# Designing a minibinder for *Petrotoga sibirica* signal peptidase I

Target, signal peptidase I: MKKKKKNYINDLINLKYGKMKEIIIELGSLKLRVEGRSMEPTIQNGELINVVPPMEINIGDILLYQRRYDLLLHRVIEKEPMLCMKGDNENFQEYIDTESVIGKYNNDVENNNINKIFNISDGNYIIEFQVQNGILEKIEVYSN

Starting binder: MRMRLERTSENTWSARQEDDNGEVTTGTVEIIDGDIYFYSDDDEFEFESEAVEPVKEILFLFQ

This is the structural model for those sequences.
Amino acid sequence: MKKKKKNYINDLINLKYGKMKEIIIELGSLKLRVEGRSMEPTIQNGELINVVPPMEINIGDILLYQRRYDLLLHRVIEKEPMLCMKGDNENFQEYIDTESVIGKYNNDVENNNINKIFNISDGNYIIEFQVQNGILEKIEVYSN
Amino acid sequence: MRMRLERTSENTWSARQEDDNGEVTTGTVEIIDGDIYFYSDDDEFEFESEAVEPVKEILFLFQ
């Protein structure tokens, strides 16, 4: 029972992060609040950042990615043969698959979506969002 | 069942739930230190957990 329940929770977390990637792709950009100090002084704990689809990944880019069941925001320090990620405020690095990347940090972008409505189905619900200037303004959820 | 949220401030939202019978429950949502609280306008009506839980997950994910 305990082991079975744990696996179910992990599957839900993976589904959530997949939904997040889809949302970032559909919006073109999304503002997210950073929790943690691994990118200080470059990105402060509590800072609002813009995240865009990770269409092109280069050394020096800062990526939002999933590791196990966590979201991490770190810098690319090596691209080939695998992405190597390191927090600016940390002494550790780690290798990740490109498939675990959810988005790319880009605070130079002024492309906040204006009042868009999206449908993102999670099997049980249809979820609609309205985003203005990168900020989530309206949510509507329907039972499927 | 439908649940609609509209942001009213940085940490507050208005909420409107319509159940399958067309009955409407309205209230507010407050986000306090990352925790999400639903308050109905009328003590006799409560938001259904089936409508609240998906919205909490979205709010948590995109705060």

All structures and binding effects here are computed rather than measured, and could be wrong.

## 1. The helix and the tail

Does changing the binder with V55→W, L61→D and Q63→D sacrifice binding strength? Yes, a great deal of predicted strength goes. In the starting binder, helix residues V55 and L61 rest against target V141 and M20, while the terminal Q63 grazes target R33. The variant has no reliable bound structure. Extra bulk at 55 or a charge against the greasy M20 could each be responsible.

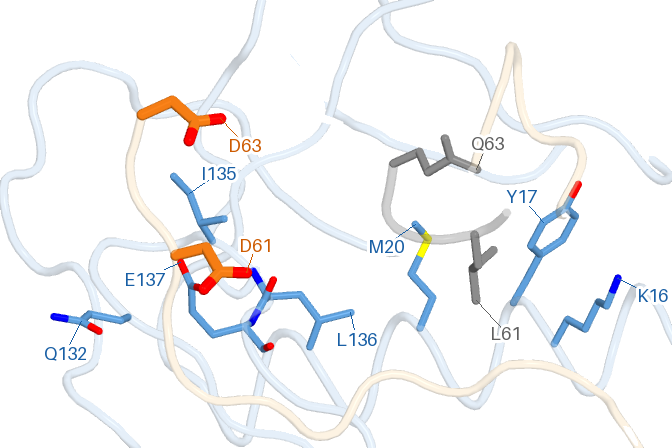
L61→D and Q63→D laid onto the earlier pose near target M20, I135 and L136, with old side chains gray, new ones orange and target residues blue. In every panel, a dashed line is a polar contact in that particular model; the text follows the consensus of the predictions, so the two can differ.

## 2. An aromatic on the second strand

How does W13→Y look for binding? Unremarkable, with predicted binding about unchanged. The tryptophan lies against target L136, E137 and I139; the smaller tyrosine instead hydrogen-bonds to the L136 backbone. Binder R2 and R7 gain salt bridges to target E140 and E137, while R7 loses its own bond to L136 and some helix packing slips. These trades seem to cancel, and the starting design remains the current lead.

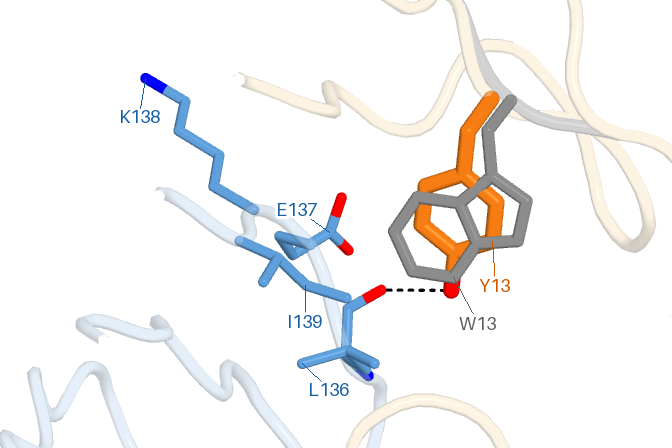
W13→Y beside target L136, E137, K138 and I139.

## 3. Positions 2 and 59

Does the variant with R2→L and L59→V retain, exceed or fall short of the current lead's binding? It falls far short in the prediction. R2, on the binder's first strand, leans on target Y142, and helix residue L59 meets target I139. Leucine removes a charge near target E140 and valine shortens the reach toward I139, but without a trustworthy model of the complex, the cause stays open.

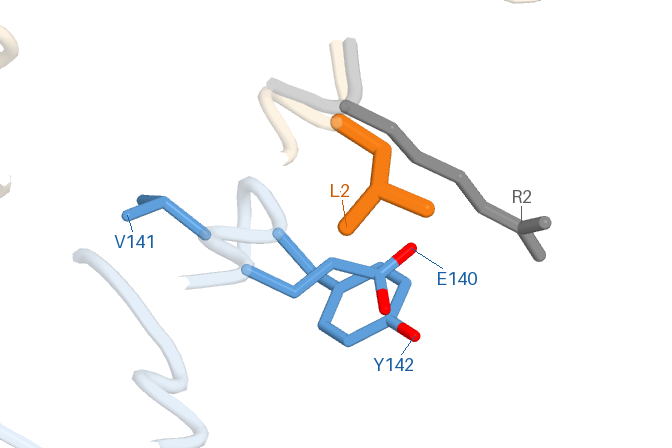
R2→L laid onto the earlier pose near target E140, V141 and Y142.

## 4. Positions 3 and 54

Before M3→K and P54→W go on an order sheet, do they hurt binding? Yes, predicted binding suffers. M3 pairs its backbone with target V141, and P54 in the helix sits against target Y125 and V141. The variant cannot be placed with confidence. A charge and a large ring arriving at the same hydrophobic patch may be more than it accommodates.

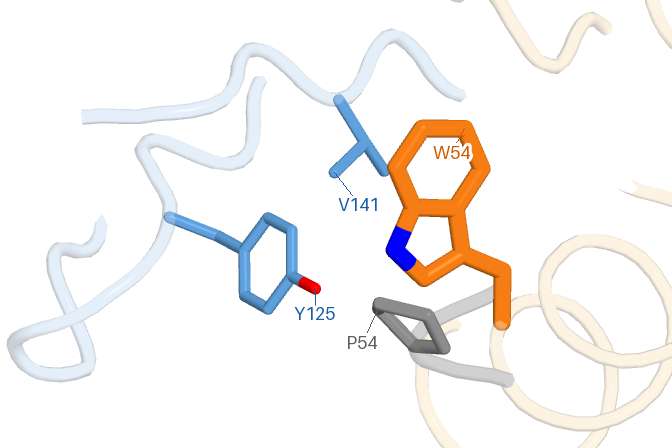
P54→W laid onto the earlier pose beside target Y125 and V141.

## 5. Positions 5 and 57

Is there any binding benefit from L5→E with E57→P? None: the pair is a large predicted liability, leaving no dependable bound structure. L5 forms a backbone hydrogen bond with target I139, and E57 touches target K16. Glutamate brings charge beside a hydrophobic residue, and proline in mid-helix removes a backbone hydrogen-bond donor. Either could do harm.

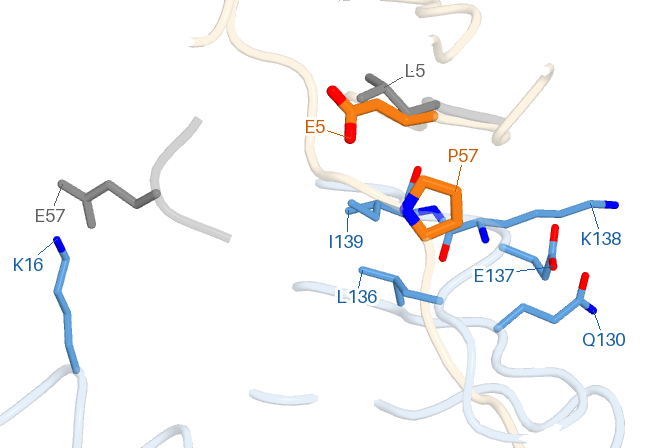
E57→P and L5→E laid onto the earlier pose near target K16, K138 and I139.

## 6. The end of the helix

Does the variant with E57→D, L61→I and F62→Y lose affinity? Yes, predicted affinity drops sharply, and its placement becomes uncertain. E57 and L61 originally meet target K16 and M20, while F62 nestles among target I23, L30 and L136. The changes look conservative, but aspartate and isoleucine favor helices less than the residues they replace, and tyrosine brings a hydroxyl to an oily site. Their effects cannot be separated here.

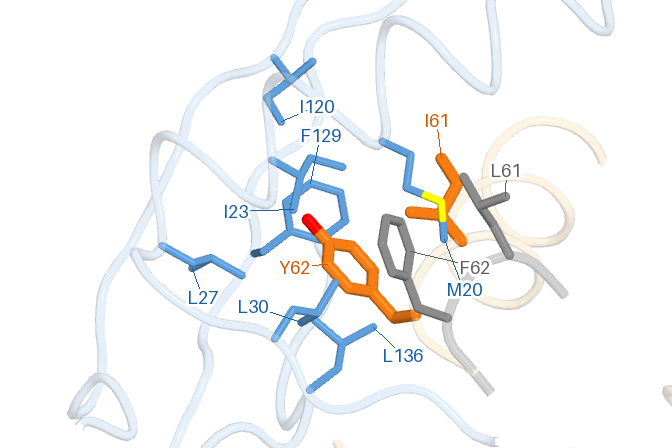
F62→Y and L61→I laid onto the earlier pose among target M20, I23, L30 and L136.

## 7. Along the first strand

Do R2→W, M3→W and R7→M sacrifice binding strength? Yes, the predicted loss is large, with no convincing complex. R2 and M3 meet target Y142 and V141. R7 lies along target I135 and E137 and hydrogen-bonds to the backbone of L136 and E137. Methionine lacks arginine's side-chain donors, and adjacent tryptophans might crowd the strand pairing.

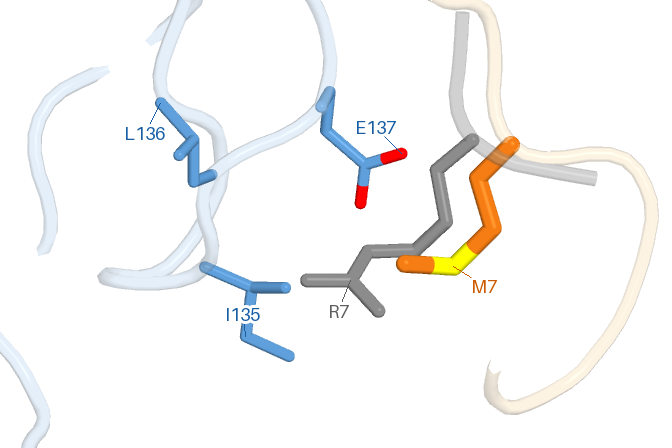
R7→M laid onto the earlier pose beside target I135, L136 and E137.

## 8. Position 18

How does E18→I look for binding? Much the same as before, by prediction. Neither side chain at this second-strand position keeps a contact with the target, which probably explains the indifference. The change is not kept.

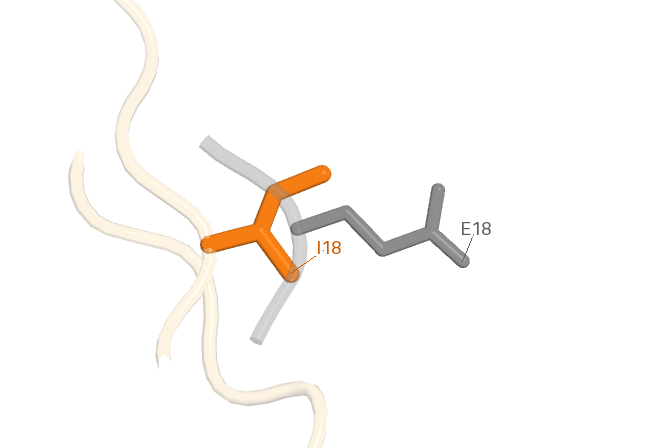
E18→I, with no target residue close enough to draw.

## 9. Positions 3 and 6

Where do M3→K and E6→L leave binding relative to the current lead? Far below it in the prediction, with no reliable bound arrangement. M3 pairs with target V141, and E6 rests against target K138, where leucine gives up a complementary charge. M3→K has now appeared in two weaker variants, which makes it a suspect, though it has had company both times.

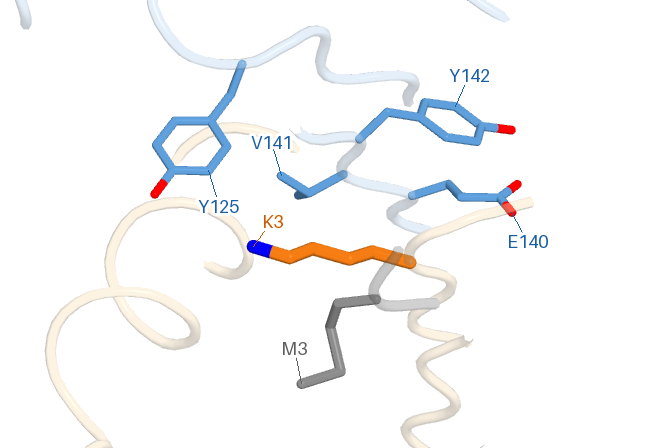
M3→K laid onto the earlier pose near target Y125, V141 and Y142.

## 10. The first strand and the early helix

Would L5→F, E50→M and P54→A hurt binding? No, they are essentially neutral in the prediction. F5 keeps the backbone bond to target I139 and adds side-chain contact with it. M50 trades a backbone hydrogen bond to target Y125 for contact with target Y8, and A54 gives up Y125 and V141, only brushing target L12. Binder E6 gains a salt bridge to target K138, while V55 loses V141. The contacts shift without net gain, so the current lead stays.

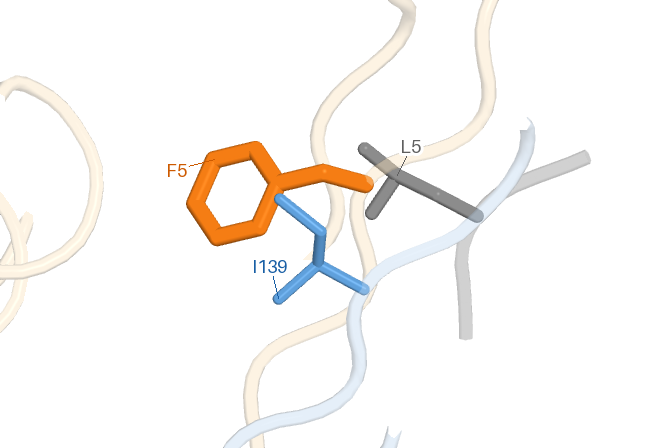
L5→F beside target I139.

## 11. Positions 2, 4 and 61

Is there any benefit from R2→K, R4→P and L61→E? None; predicted binding is far weaker, and the complex is unresolved. R2 originally touches target Y142, R4 forms a salt bridge with target E140, and L61 covers target M20. Proline removes that bridge and suits a paired strand poorly, while glutamate puts charge on a hydrophobic contact. Both are plausible causes.

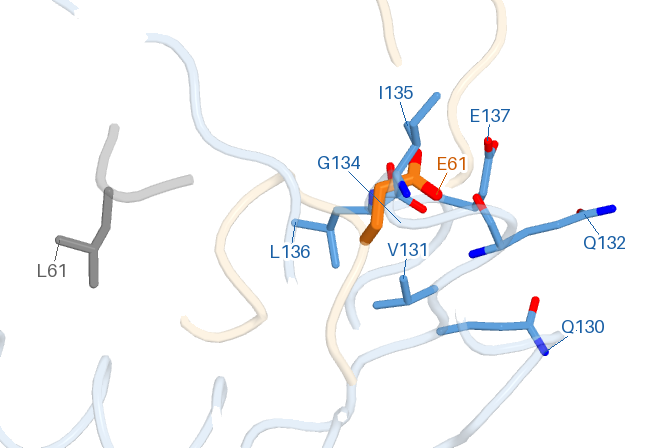
L61→E laid onto the earlier pose near target V131, I135 and L136.

## 12. Position 17

Does the Q17→R variant lose affinity? No, it gains predicted affinity and becomes the current lead. Neither glutamine nor arginine at this second-strand site holds a contact with the target, and binder E50 even loses its backbone hydrogen bond to target Y125. The contacts do not explain the gain.

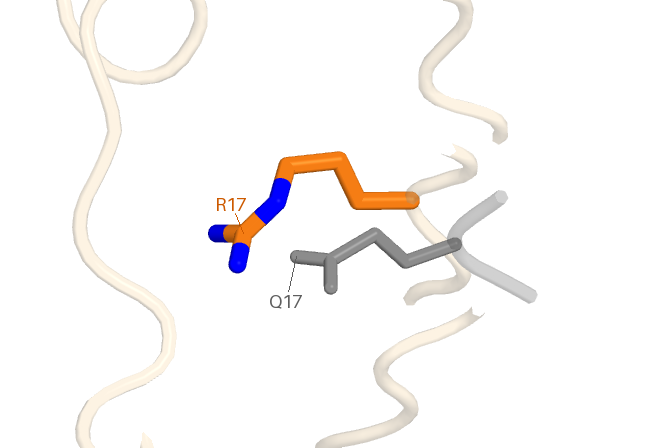
Q17→R, with no target residue close enough to draw.

## 13. Positions 2 and 5

Do R2→N and L5→I sacrifice binding strength? Yes, predicted strength falls. In the current lead, R2 touches target Y142 and forms a salt bridge with target E140; asparagine keeps only the Y142 contact. I5 preserves leucine's backbone bond to target I139. The missing bridge is the visible difference, though isoleucine's branched shape could also matter.

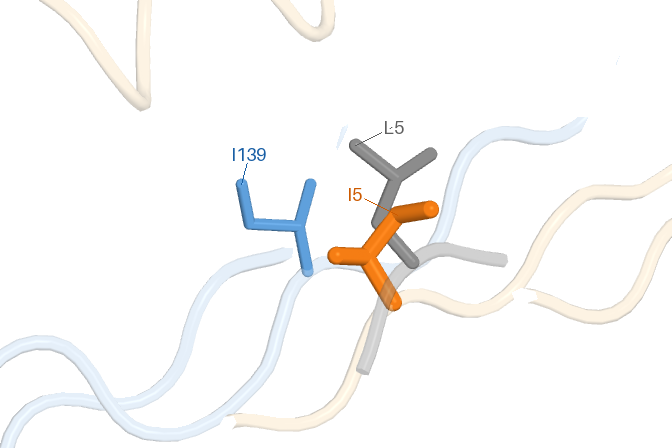
L5→I beside target I139.

## 14. Positions 4, 53 and 62

How do R4→Y, E53→K and F62→L look for binding? Poor; predicted binding deteriorates. Y4 still lies against target E140 but lacks arginine's complementary charge. In the helix, K53 loses glutamate's faint touch on target Y8. L62 keeps target I23, F129 and L136 but no longer reaches L30. An underfilled hydrophobic pocket may contribute, alongside the altered charges.

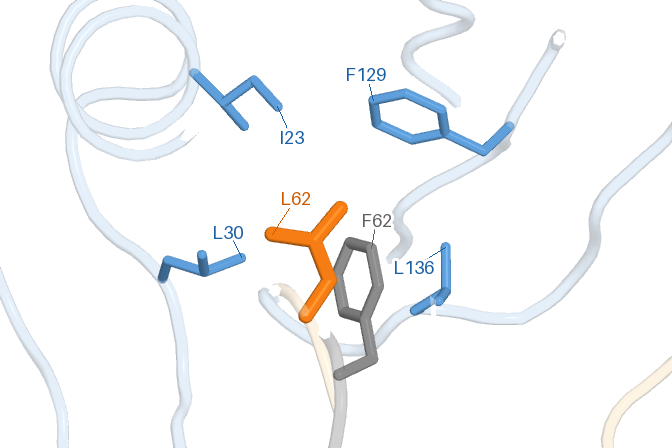
F62→L among target I23, L30, F129 and L136.

## 15. Positions 57 and 61

Do E57→M and L61→M retain, exceed or fall short of the current lead's binding? They exceed it in the prediction, and both are carried forward. E57 touches target L12 and forms a salt bridge with K19, but also sits near the like-charged target D122. M57 gives up both charge interactions and lies against L12 and K16. M61 keeps leucine's contacts with target K16 and M20 and adds K19.

Elsewhere, binder M3, E53 and P54 pick up target V141, I9 and L12. Flexible, nonpolar methionines plausibly suit this helical surface, where lysine stems offer hydrocarbon to rest on. The credit belongs to the pair.

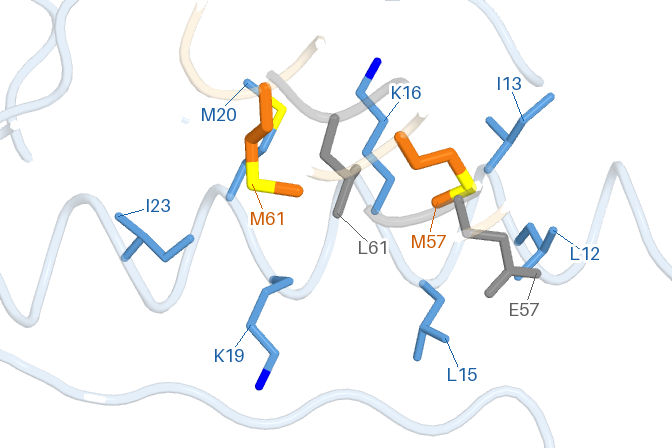
L61→M and E57→M beside target L12, K16, K19 and M20.

## 16. Positions 13 and 51

Before ordering W13→Y with A51→F, should we expect them to hurt? Yes, predicted binding suffers. Y13 touches target L136 and bonds to its backbone, giving up tryptophan's contact with E137. In the helix, F51 keeps alanine's contact with target Y125 and adds V141. However, binder M1 loses Y125 and a hydrogen bond to target S143, and M3 loses its packing against V141. Since W13→Y alone was neutral earlier, the likelier explanation is that the phenylalanine displaces the start of the first strand.

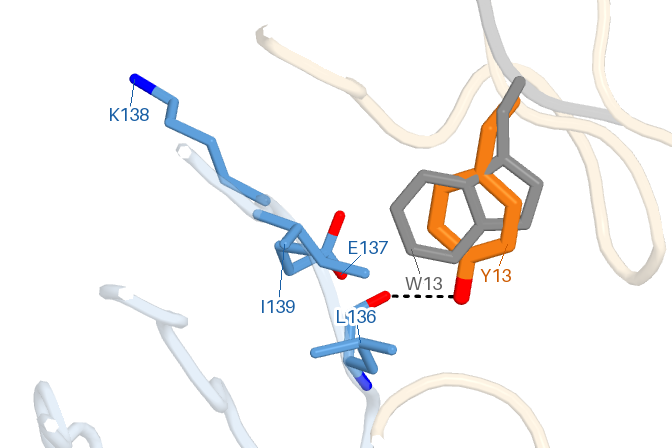
W13→Y beside target L136, E137, K138 and I139.

## 17. Positions 13 and 61

Is there any benefit from W13→R with M61→W? None: they are a severe predicted liability, and no credible complex emerges. W13 normally covers target L136 and E137, and M61 fits against target K16, K19 and M20. Arginine replaces an aromatic face with a charge, and a rigid tryptophan may not fit where methionine does.

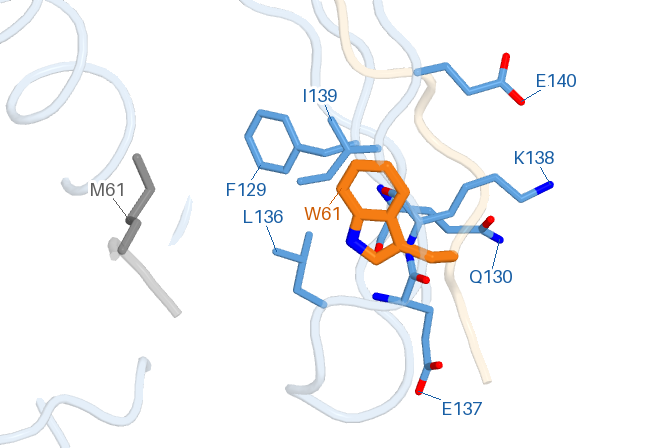
M61→W laid onto the earlier pose near target F129, L136 and I139.

## 18. Positions 13, 58 and 60

Does the variant with W13→Y, I58→V and F60→E lose affinity? No, it gains predicted affinity and becomes the current lead with all three changes. Y13 again bonds to the target L136 backbone, as binder R7 loses its bond there. In the helix, V58 keeps isoleucine's contacts with target F129, L136 and I139 and adds I127. F60 only skims target K16, whereas E60 forms a salt bridge with it.

Binder M57 also reaches target L15 and Q63 pairs its backbone with target R33, although E6 loses its salt bridge to K138 and P54 leaves L12. The new bridge and a closer-seated helix may explain the gain, but neither is tested alone.

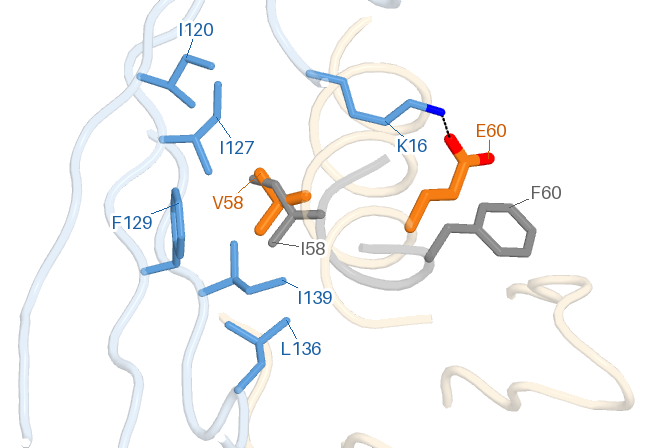
I58→V and F60→E with target K16, I127, F129, L136 and I139.

## 19. Position 61

Does M61→Q sacrifice binding strength? Yes, the predicted loss is large. Glutamine keeps target K16 and M20, adds I23 and hydrogen-bonds to the K16 backbone, but loses K19; binder M3 also loses its packing against target V141. The two side chains are similar in length, so the likely cost is burying a polar amide, which the new hydrogen bond does not repay.

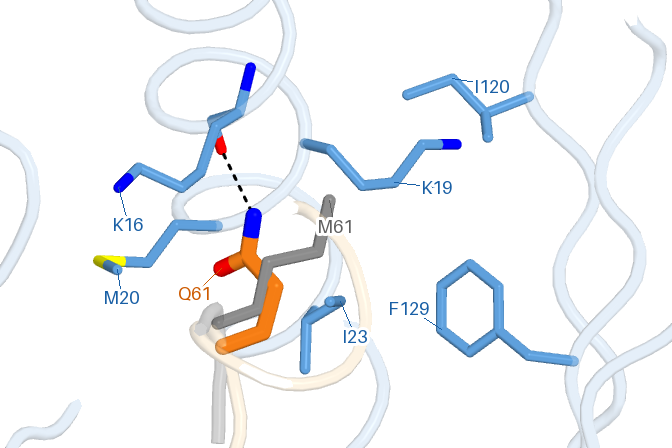
M61→Q among target K16, K19, M20 and I23.

## What the predictions favor

The best design is variant 18: MRMRLERTSENTYSARREDDNGEVTTGTVEIIDGDIYFYSDDDEFEFESEAVEPVKMVLEMFQ

It carries W13→Y, Q17→R, E57→M, I58→V, F60→E and L61→M. Its modelled interface is confident, and its predicted binding is far better than the start's.

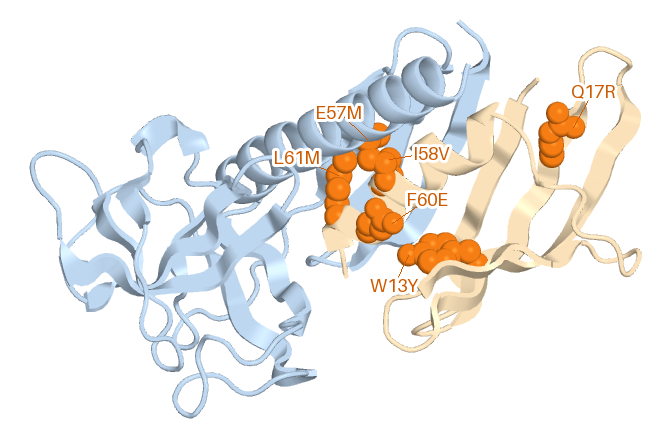
The final complex, with the target pale blue, the binder pale orange and the side chains that differ from the start as orange spheres.

The predictions favor a first strand whose backbone pairs with the target's: binder M1, M3, L5 and R7 against target S143, V141, I139 and E137. They favor keeping nonpolar side chains at 3 and 5 and arginines at 2, 4 and 7, near the target's glutamates. Either tryptophan or tyrosine serves at 13, beside target L136.

The binder's helix supplies the hydrophobic face. Small residues at 51 and 54 sit by target Y125 and I127, while V58 and L59 meet the patch around target I139. F62 fills the pocket of target I23, L30, F129, V131 and L136. Methionines at 57 and 61 suit the target's helical surface from L12 to M20, with glutamate at 60 meeting K16. R17 is favored for reasons the contacts leave unclear.

The clearest thing to avoid is a polar side chain at 61. Evidence from combined changes also argues against bulky rings at 51, 54, 55 and 61, charges at 3 and 5, replacing F62, and new prolines within the paired strand or the helix.